The binder, an antibody Fv, covers a mostly helical surface of a DUF423-domain-containing protein from Dimargaritaceae, where arginines and polar side chains lie beside a nonpolar stretch. All structures here are computed, and the effect of each swap is inferred from those predictions rather than measured.

Target: MASLISHTLFWRLGCVLGASGVGLGAYGSHGFPRQVNGDEQRVGQWRTAVQYQMMHSLALLAAAYSKRSLVASAFLASGTVLFSGTLYLRALNPDQFSGLRRLAPTGGMLLIFGWLALAV

Starting design: VH: EVQLVESGGGLVQPGGSLRLSCAASGFTFIFYEMNWVRQAPGKGLEWVGFIAGFLAEQTTEYSTSVKGRFTISRDNSKNTLYLQMNSLRAEDTAVYYCARTFLFSGMDFWGQGTLVTVSS VL: DIQMTQSPSSLSASVGDRVTITCRASSSVGYLHWYQQKPGKAPKLLIYDASKLQSGVPSRFSGSGSGTDYTLTISSLQPEDFATYYCQQDYSDKLTFGQGTKLEIK

Here is the predicted structure of the unmutated complex.
């Protein structure tokens, strides 16, 4: 019962991340480049954040649907939020969020462990 | 065994250019943030800049003293870090070290340094 | 930029002494590291994240502090500890070192 409810919640999270990723991607194509005057590093960070959010929203749906591992789902969910979330914040205001710079690679490592856990 | 070996130092006239290399081995180079740190003769340590690892988009940052004149790059296929120094000044005379950082650790391994002398 | 000010700039001490070196940041930092450097050698990491001892570093070295004020302590000074010590903040995108503290034998 508890694990079935947890898989449903991860499924819903995957749907929310997918839908919001589409919206953030639209902003990343038109609004964000204008807002930062074409700053290539910041635009690239936003684009990468969207790309990873979209890819791992699908991974989270697959993990939740297959019911293979709550550990894998937890790593994928937390890794996505940490990786893409940090990149969005750093792209929006690099100076204000300077202290968060190490959280993106931490999120990336969580995603790696999530994929490996899904294979077991 | 971890190794970092700097090369490319030498004597250069003011206004000149020089490219330093740092050959890395014994660790997974692509995940490490790589730093350049210099030390003028008889003086303290001065951070020059870094290039982040793959999971942090290989973003670069520079100290204000070198920004616009120096460029840090890396070639992950060759496990090599580079420092391109342009518009060199006498105050750039120093031993240049490369050093690695993983996530929240400090610079836990340093090369032996290469001397750059800027003199007419 | 976050400036790091070490105190003292130099000190003399005898083997067996307890030595304390301080590092003050111009604004709050979340990650601070301590390095030892002997003449002609590259720096060596001693303490990372304010208080965590690097592998292979003797337990007589310890670090403490948070925010703006940090301390490196050597509980019983040994002959090999005579060196220059640096603090370094790793919180902001622009890393900075303290000016160094030279520890000399009395």
């Amino acid at each position: 019962m508890a694990s079935l409810i947890s898989h449903t919640l991860f499924w819903r999270l995957g749907c929310v991340l997918g839908a919001s990723g589409v919206g953030l991607g639209a902003y990343g194509s038109h609004g964000f480049p204008r807002q930062v005057n074409g700053d290539e590093q910041r635009v690239g960070q936003w684009r990468t954040a969207v790309q990873y959010q979209m890819m791992h929203s699908l991974a989270l749906l697959a993990a939740a649907y297959s019911k293979r591992s709550l550990v894998a789902s937890a790593f994928l969910a937390s890794g996505t939020v940490l990786f893409s979330g940090t990149l969005y914040l750093r792209a929006l205001n690099p100076d204000q969020f300077s202290g968060l710079r190490r959280l993106a690679p931490t999120g990336g490592m969580l995603l790696i462990f999530g994929w490996l856990a899904l294979a077991v | 065994e971890v190794q970092l070996v700097e090369s490319g130092g030498g004597l250069v006239q003011p206004g000149g250019s020089l490219r330093l290399s740092c050959a890395a081995s014994g660790f997974t180079f692509i995940f490490y943030e790589m730093n350049w740190v210099r030390q003028a003769p008889g003086k303290g340590l001065e951070w020059v800049g870094f290039i982040a690892g793959f999971l942090a988009e290989q973003t670069t940052e520079y100290s204000t003293s070198v920004k616009g004149r120096f460029t840090i790059s890396r070639d992950n296929s060759k496990n090599t870090l580079y420092l391109q120094m342009n518009s060199l000044r006498a105050e750039d005379t120093a031993v240049y070290y490369c050093a690695r950082t993983f996530l929240f650790s400090g610079m836990d391994f340093w090369g032996q340094g290469t001397l750059v002398t800027v003199s007419s | 930029d976050i400036q790091m000010t070490q105190s003292p700039s130099s000190l003399s001490a005898s083997v067996g002494d307890r030595v304390t070196i301080t590092c003050r940041a111009s604004s709050s930092v979340g990650y601070l590291h301590w390095y030892q450097q002997k003449p002609g050698k590259a720096p060596k990491l001693l303490i990372y994240d304010a208080s965590k001892l690097q592998s292979g570093v003797p337990s007589r070295f310890s670090g403490s502090g948070s925010g703006t004020d940090y301390t490196l302590t050597i509980s019983s000074l040994q002959p090999e500890d005579f060196a220059t010590y640096y603090c370094q903040q790793d919180y902001s995108d622009k890393l900075t070192f303290g000016q160094g503290t030279k520890l000399e034998i009395k």

H: and L: mark the binder's heavy and light chains, each numbered sequentially, and residues without a prefix belong to the target. Each round modifies the working design, the best so far.

## Round 1

H:G53H + H:F104L alters a CDR-H2 glycine with no stable contact and a CDR-H3 phenylalanine resting on Arg102. With these swaps, predicted affinity falls sharply, and both are dropped. The model finds no reliable placement for the binder, leaving the cause unclear.

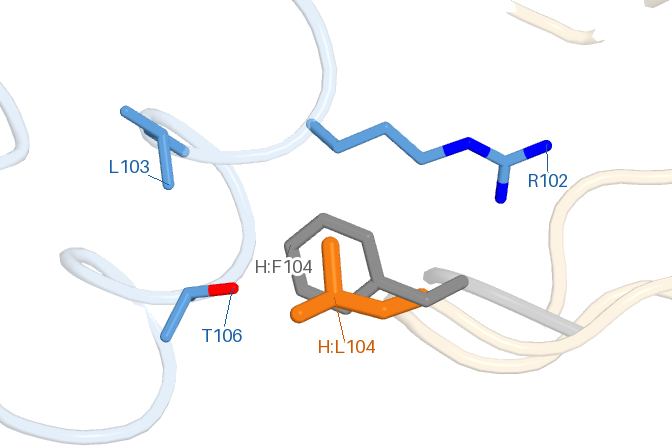
H:F104L beside Arg102, Leu103 and Thr106, with the old side chain gray, the new one orange and target residues blue. The close-ups each come from a single predicted structure, whose polar contacts are dashed; the description keeps to bonds found in a majority of the models.

## Round 2

L:Y31L replaces a CDR-L1 tyrosine that grazes Gly99. Predicted binding is enhanced, and this becomes the working design. The leucine brushes Arg102, while L:Ser92 gains a backbone hydrogen bond to Arg101. The smaller side chain may let the light chain settle closer to both arginines.

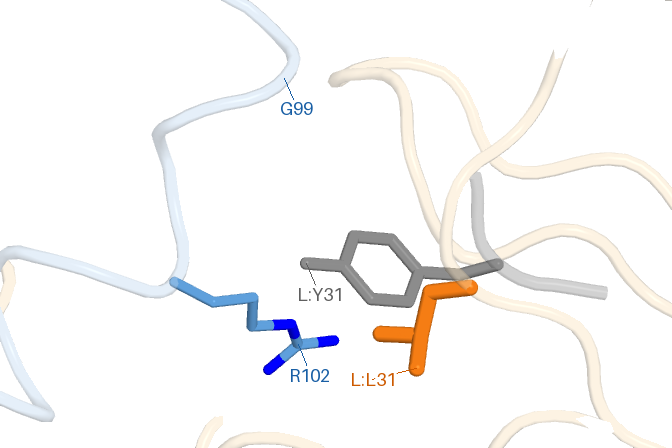
L:Y31L with Gly99 and Arg102.

## Round 3

L:S92G removes the side chain of the CDR-L3 serine that now bonds to Arg101. Modelled binding is about the same, so the serine stays. Glycine keeps the backbone bond, suggesting that the hydroxyl is dispensable. L:Leu31 and L:Asp90 gain contacts with Arg102, but L:Asp93 loses its backbone bond to Ser98.

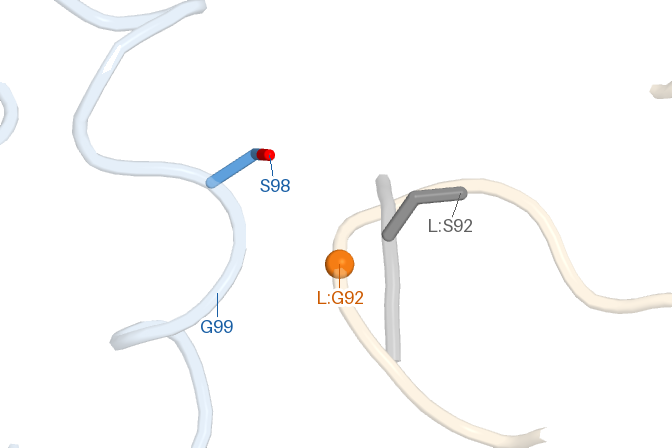
L:S92G with Ser98 and Gly99.

## Round 4

H:G53N returns to the CDR-H2 glycine, which has no lasting contact. The variant's affinity is estimated to be close to the working design's, and it is not kept. Asparagine only skims Pro105, while H:Phe102 leaves Met109 and L:Asp93 loses its bond to Ser98. A modest side chain seems tolerated here without adding much.

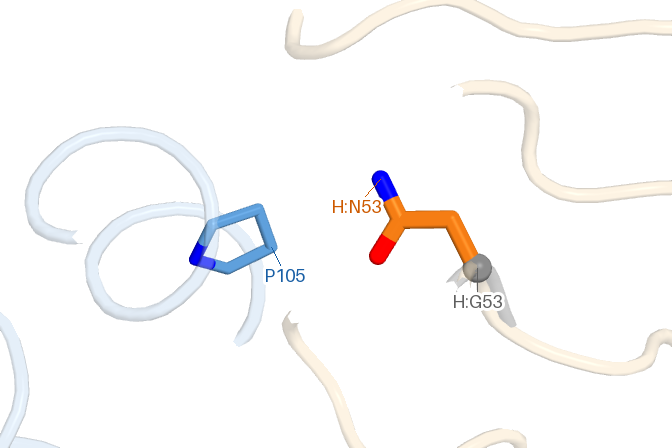
H:G53N with Pro105.

## Round 5

H:A52L + H:F104L enlarges a CDR-H2 alanine with no regular contact and replaces the phenylalanine against Arg102. Predicted engagement intensifies, and both swaps are carried forward.

H:Leu52 lies against Arg101, whose long aliphatic stem suits a nonpolar neighbour, and H:Leu104 still covers Arg102. H:Glu57 reaches Gln45, while H:Thr59 and H:Thr60 hydrogen-bond to Gln45 and Gln41 respectively. These gains apparently outweigh losing the H:Glu33 salt bridge to Arg102 and the packing of H:Phe31 on Ile112 and H:Leu55 on Met109. Neither swap is isolated, but tolerance of H:Leu104 here casts suspicion on the histidine in round 1.

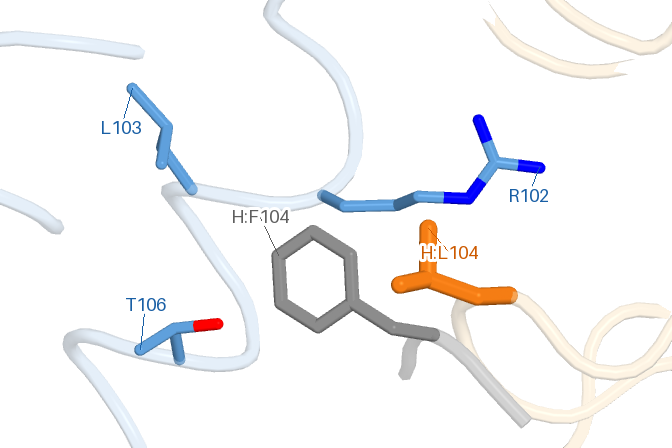
H:F104L with Arg102, Leu103 and Thr106.

## Round 6

H:F54L + H:F102Y changes a CDR-H2 ring grazing Tyr52 and a CDR-H3 ring lying against Met109. Relative to the working design, computed binding deteriorates, and both phenylalanines stay. H:Leu54 has no stable contact, and H:Tyr102 only brushes Met109. Looser nonpolar packing at either site could account for the decline.

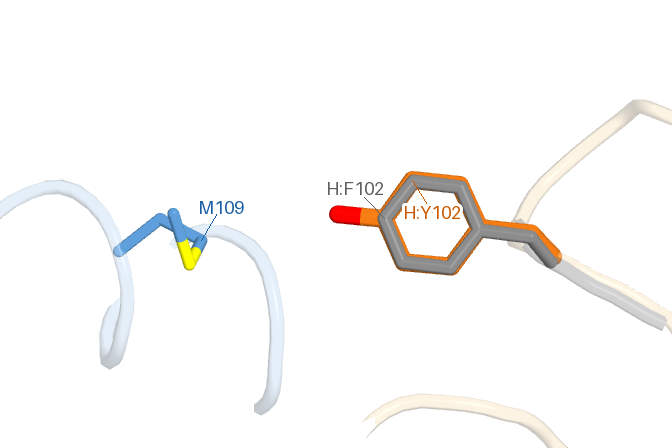
H:F102Y with Met109.

## Round 7

L:D90N + L:L95Q places two amides in CDR-L3. L:Asp90 forms salt bridges with Arg101 and Arg102 and a backbone bond to Arg102, while L:Leu95 grazes Arg101. With this pair, predicted affinity rises, giving a new working design.

L:Asn90 trades the salt bridges for hydrogen bonds, reaching both arginines through backbone bonds and adding another to Arg102. L:Gln95 still only skims Arg101. L:Tyr91 gains a backbone bond to Arg101, and L:Leu31 settles against Arg102. A richer hydrogen-bond network may compensate for the lost charge, though either swap could be responsible.

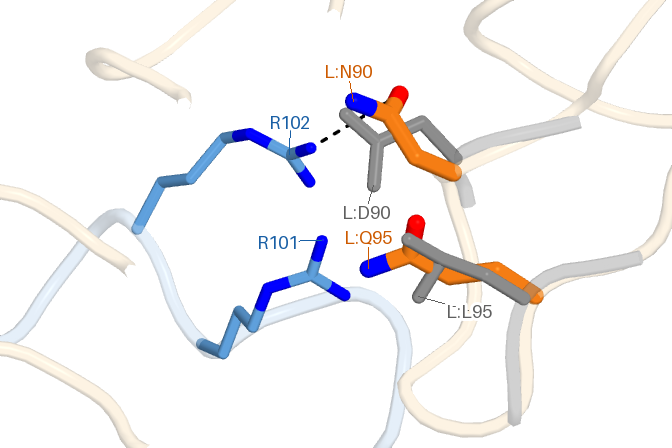
L:D90N + L:L95Q with Arg101 and Arg102.

## Round 8

H:L52Y + L:D93S replaces the leucine against Arg101 and a CDR-L3 aspartate that forms salt bridges with Arg90 and Arg101 and both touches and backbone-bonds to Ser98. Predicted binding is greatly diminished, and the pair is discarded. No dependable complex emerges. Tyrosine may crowd Arg101, and serine cannot supply the aspartate's charge.

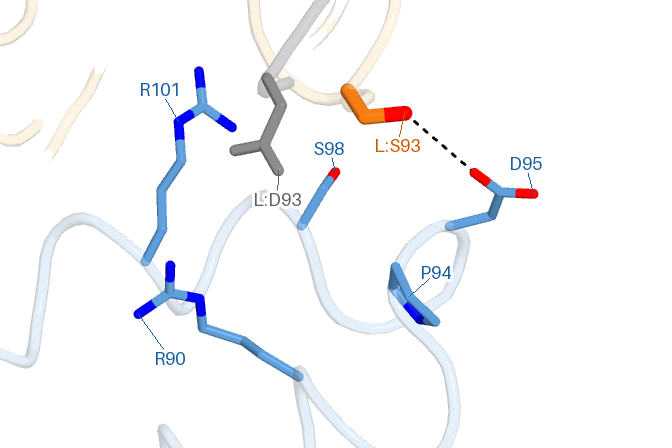
L:D93S with Arg90, Pro94, Asp95, Ser98 and Arg101.

## Round 9

H:L52K alone changes the leucine resting on Arg101. Modelled binding is severely impaired, so leucine stays. The binder has no convincing placement, plausibly because lysine brings a positive charge to an arginine-rich patch where leucine offered nonpolar cover.

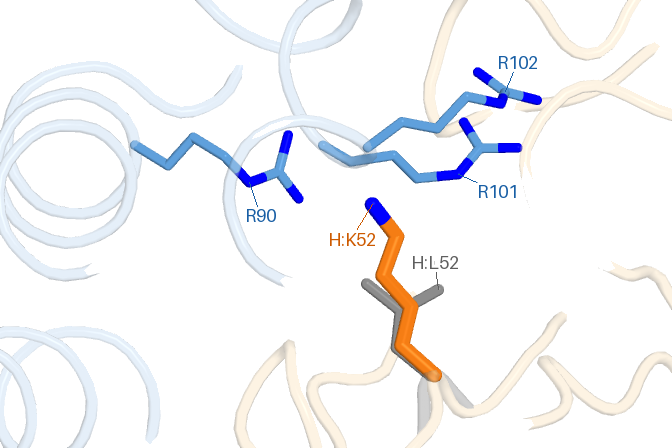
H:L52K laid onto the earlier design's pose, with Arg90, Arg101 and Arg102.

## Round 10

H:L55P + H:F102N alters a CDR-H2 leucine covering Pro105 and Gly108, and a phenylalanine that by now lacks a stable contact. Affinity is estimated to be lower than the working design's, and neither swap is kept.

The proline touches Tyr52, Phe83 and Gly108, the asparagine finds no partner, and H:Leu103 gains packing on Arg102. However, H:Glu57 loses Gln45 and Thr48, including its hydrogen bond. Proline's constrained backbone may reshape CDR-H2 at the expense of these polar contacts.

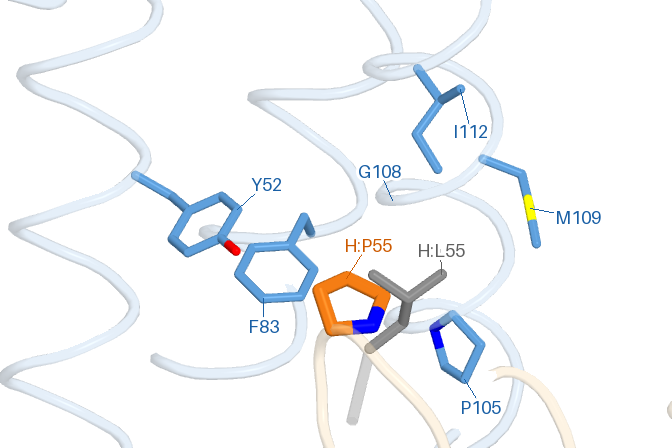
H:L55P with Tyr52, Phe83, Pro105, Gly108, Met109 and Ile112.

## Round 11

L:L31Y + L:S92G restores tyrosine where leucine meets Arg102 and trims the serine backbone-bonded to Arg101. Predicted engagement fades markedly, and the working design stands. Both contacts survive, so they do not explain the drop. Rounds 2 and 3 make the tyrosine the likelier cause.

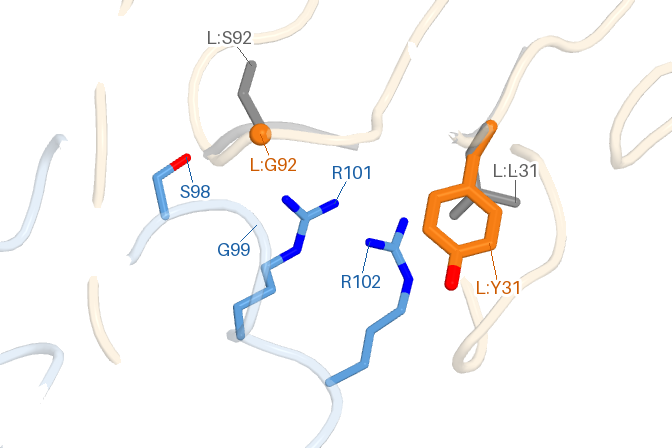
L:L31Y + L:S92G with Ser98, Gly99, Arg101 and Arg102.

## Round 12

H:F50L replaces a CDR-H2 ring lying against Arg101. Computed binding deteriorates steeply, so phenylalanine stays. Leucine still touches Arg101, but the loop's contacts shift: H:Phe54 takes up Pro105, Gly108 and Met109, H:Leu55 leaves Pro105 and Gly108, and H:Glu57 leaves Gln45. The ring may both brace the loop and offer the arginine a favorable aromatic face.

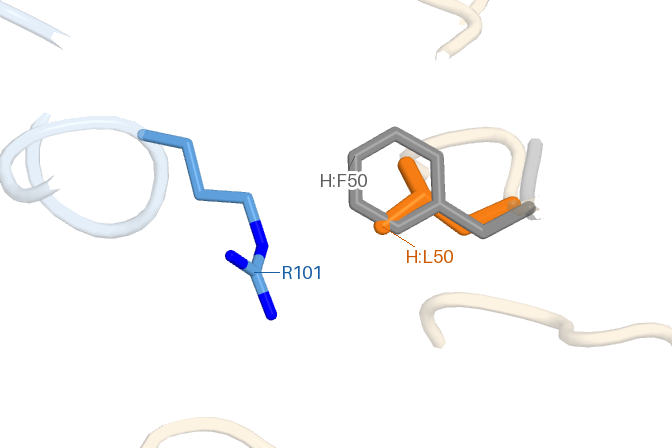
H:F50L with Arg101.

## Round 13

L:N90D + L:S92G changes the asparagine hydrogen-bonded to both arginines and the serine backbone-bonded to Arg101. With these swaps, predicted affinity holds roughly steady, and the working design is unchanged.

Aspartate recovers both salt bridges, and glycine keeps its bond. Meanwhile, L:Leu31 leaves Arg102, and the backbone bonds from L:Tyr91 to Arg101 and L:Asp93 to Ser98 disappear. The trade appears even, which cautions against crediting asparagine alone for round 7.

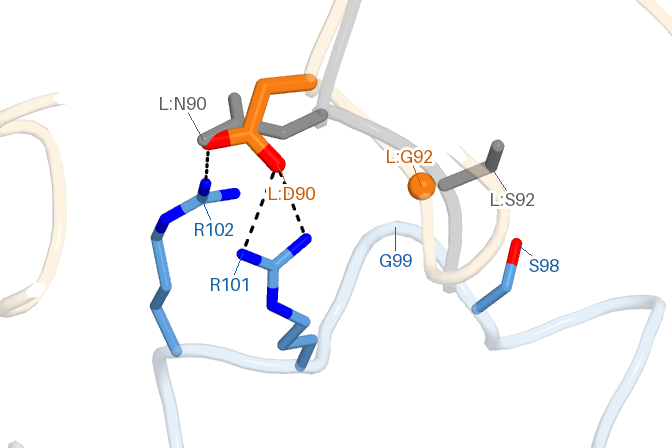
L:N90D + L:S92G with Ser98, Gly99, Arg101 and Arg102.

## Round 14

H:F50Y + L:D93P alters the ring against Arg101 and the aspartate linking Arg90, Ser98 and Arg101. Predicted binding is heavily diminished, and both swaps are dropped. The model cannot place the binder reliably. Proline removes a charge and a backbone NH, while tyrosine's hydroxyl may not fit.

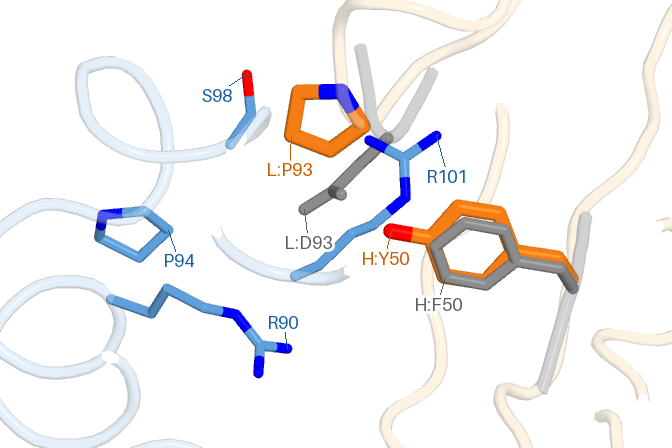
H:F50Y + L:D93P with Arg90, Pro94, Ser98 and Arg101.

## Round 15

H:E57A + L:D93L replaces the glutamate that touches Gln45 and hydrogen-bonds to Thr48, along with the aspartate paired with Arg90 and Arg101. Modelled binding is badly impaired, and neither swap is kept. No trustworthy complex results. Both new side chains are nonpolar, so the loss of either polar anchor could be to blame.

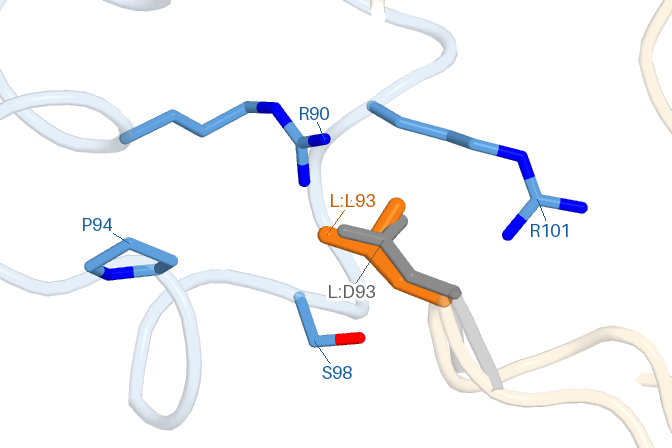
L:D93L laid onto the earlier design's pose, with Arg90, Pro94, Ser98 and Arg101.

## What the target wants

The best design is that of round 7, carrying H:A52L + H:F104L + L:Y31L + L:D90N + L:L95Q. Its predicted binding is far better than the starting design's, and its interface is modelled with confidence.

Final design: VH: EVQLVESGGGLVQPGGSLRLSCAASGFTFIFYEMNWVRQAPGKGLEWVGFILGFLAEQTTEYSTSVKGRFTISRDNSKNTLYLQMNSLRAEDTAVYYCARTFLLSGMDFWGQGTLVTVSS VL: DIQMTQSPSSLSASVGDRVTITCRASSSVGLLHWYQQKPGKAPKLLIYDASKLQSGVPSRFSGSGSGTDYTLTISSLQPEDFATYYCQQNYSDKQTFGQGTKLEIK

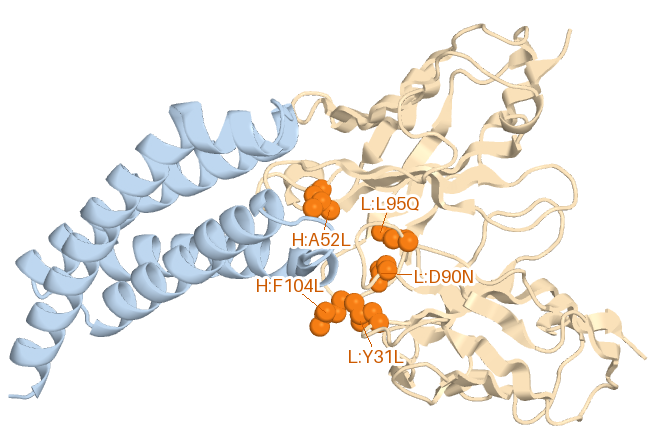
The whole final complex, with the target pale blue, the binder pale orange and side chains that differ from the start as orange spheres.

The predictions favor surrounding Arg101 and Arg102 with both nonpolar cover and polar partners. H:Phe50 and H:Leu52 cover Arg101, while H:Leu104 and L:Leu31 cover Arg102. H:Glu33 and L:Asp93 supply negative charge to Arg101, and the aspartate also holds Arg90 and Ser98. CDR-L3 adds backbone hydrogen bonds, with asparagine or aspartate workable at L:90 and serine or glycine at L:92.

Beyond the arginines, the favored design sets H:Leu55 and H:Leu103 against the nonpolar stretch of Pro105, Gly108 and Met109. H:Glu57, H:Thr59 and the framework residue H:Thr60 provide hydrogen bonds to Thr48, Gln45 and Gln41.

The predictions argue against lysine at H:52, leucine at H:50 and tyrosine at L:31. Histidine at H:53, proline at H:55 and replacing H:Phe102, H:Glu57 or L:Asp93 also look risky, although each appears only alongside another swap.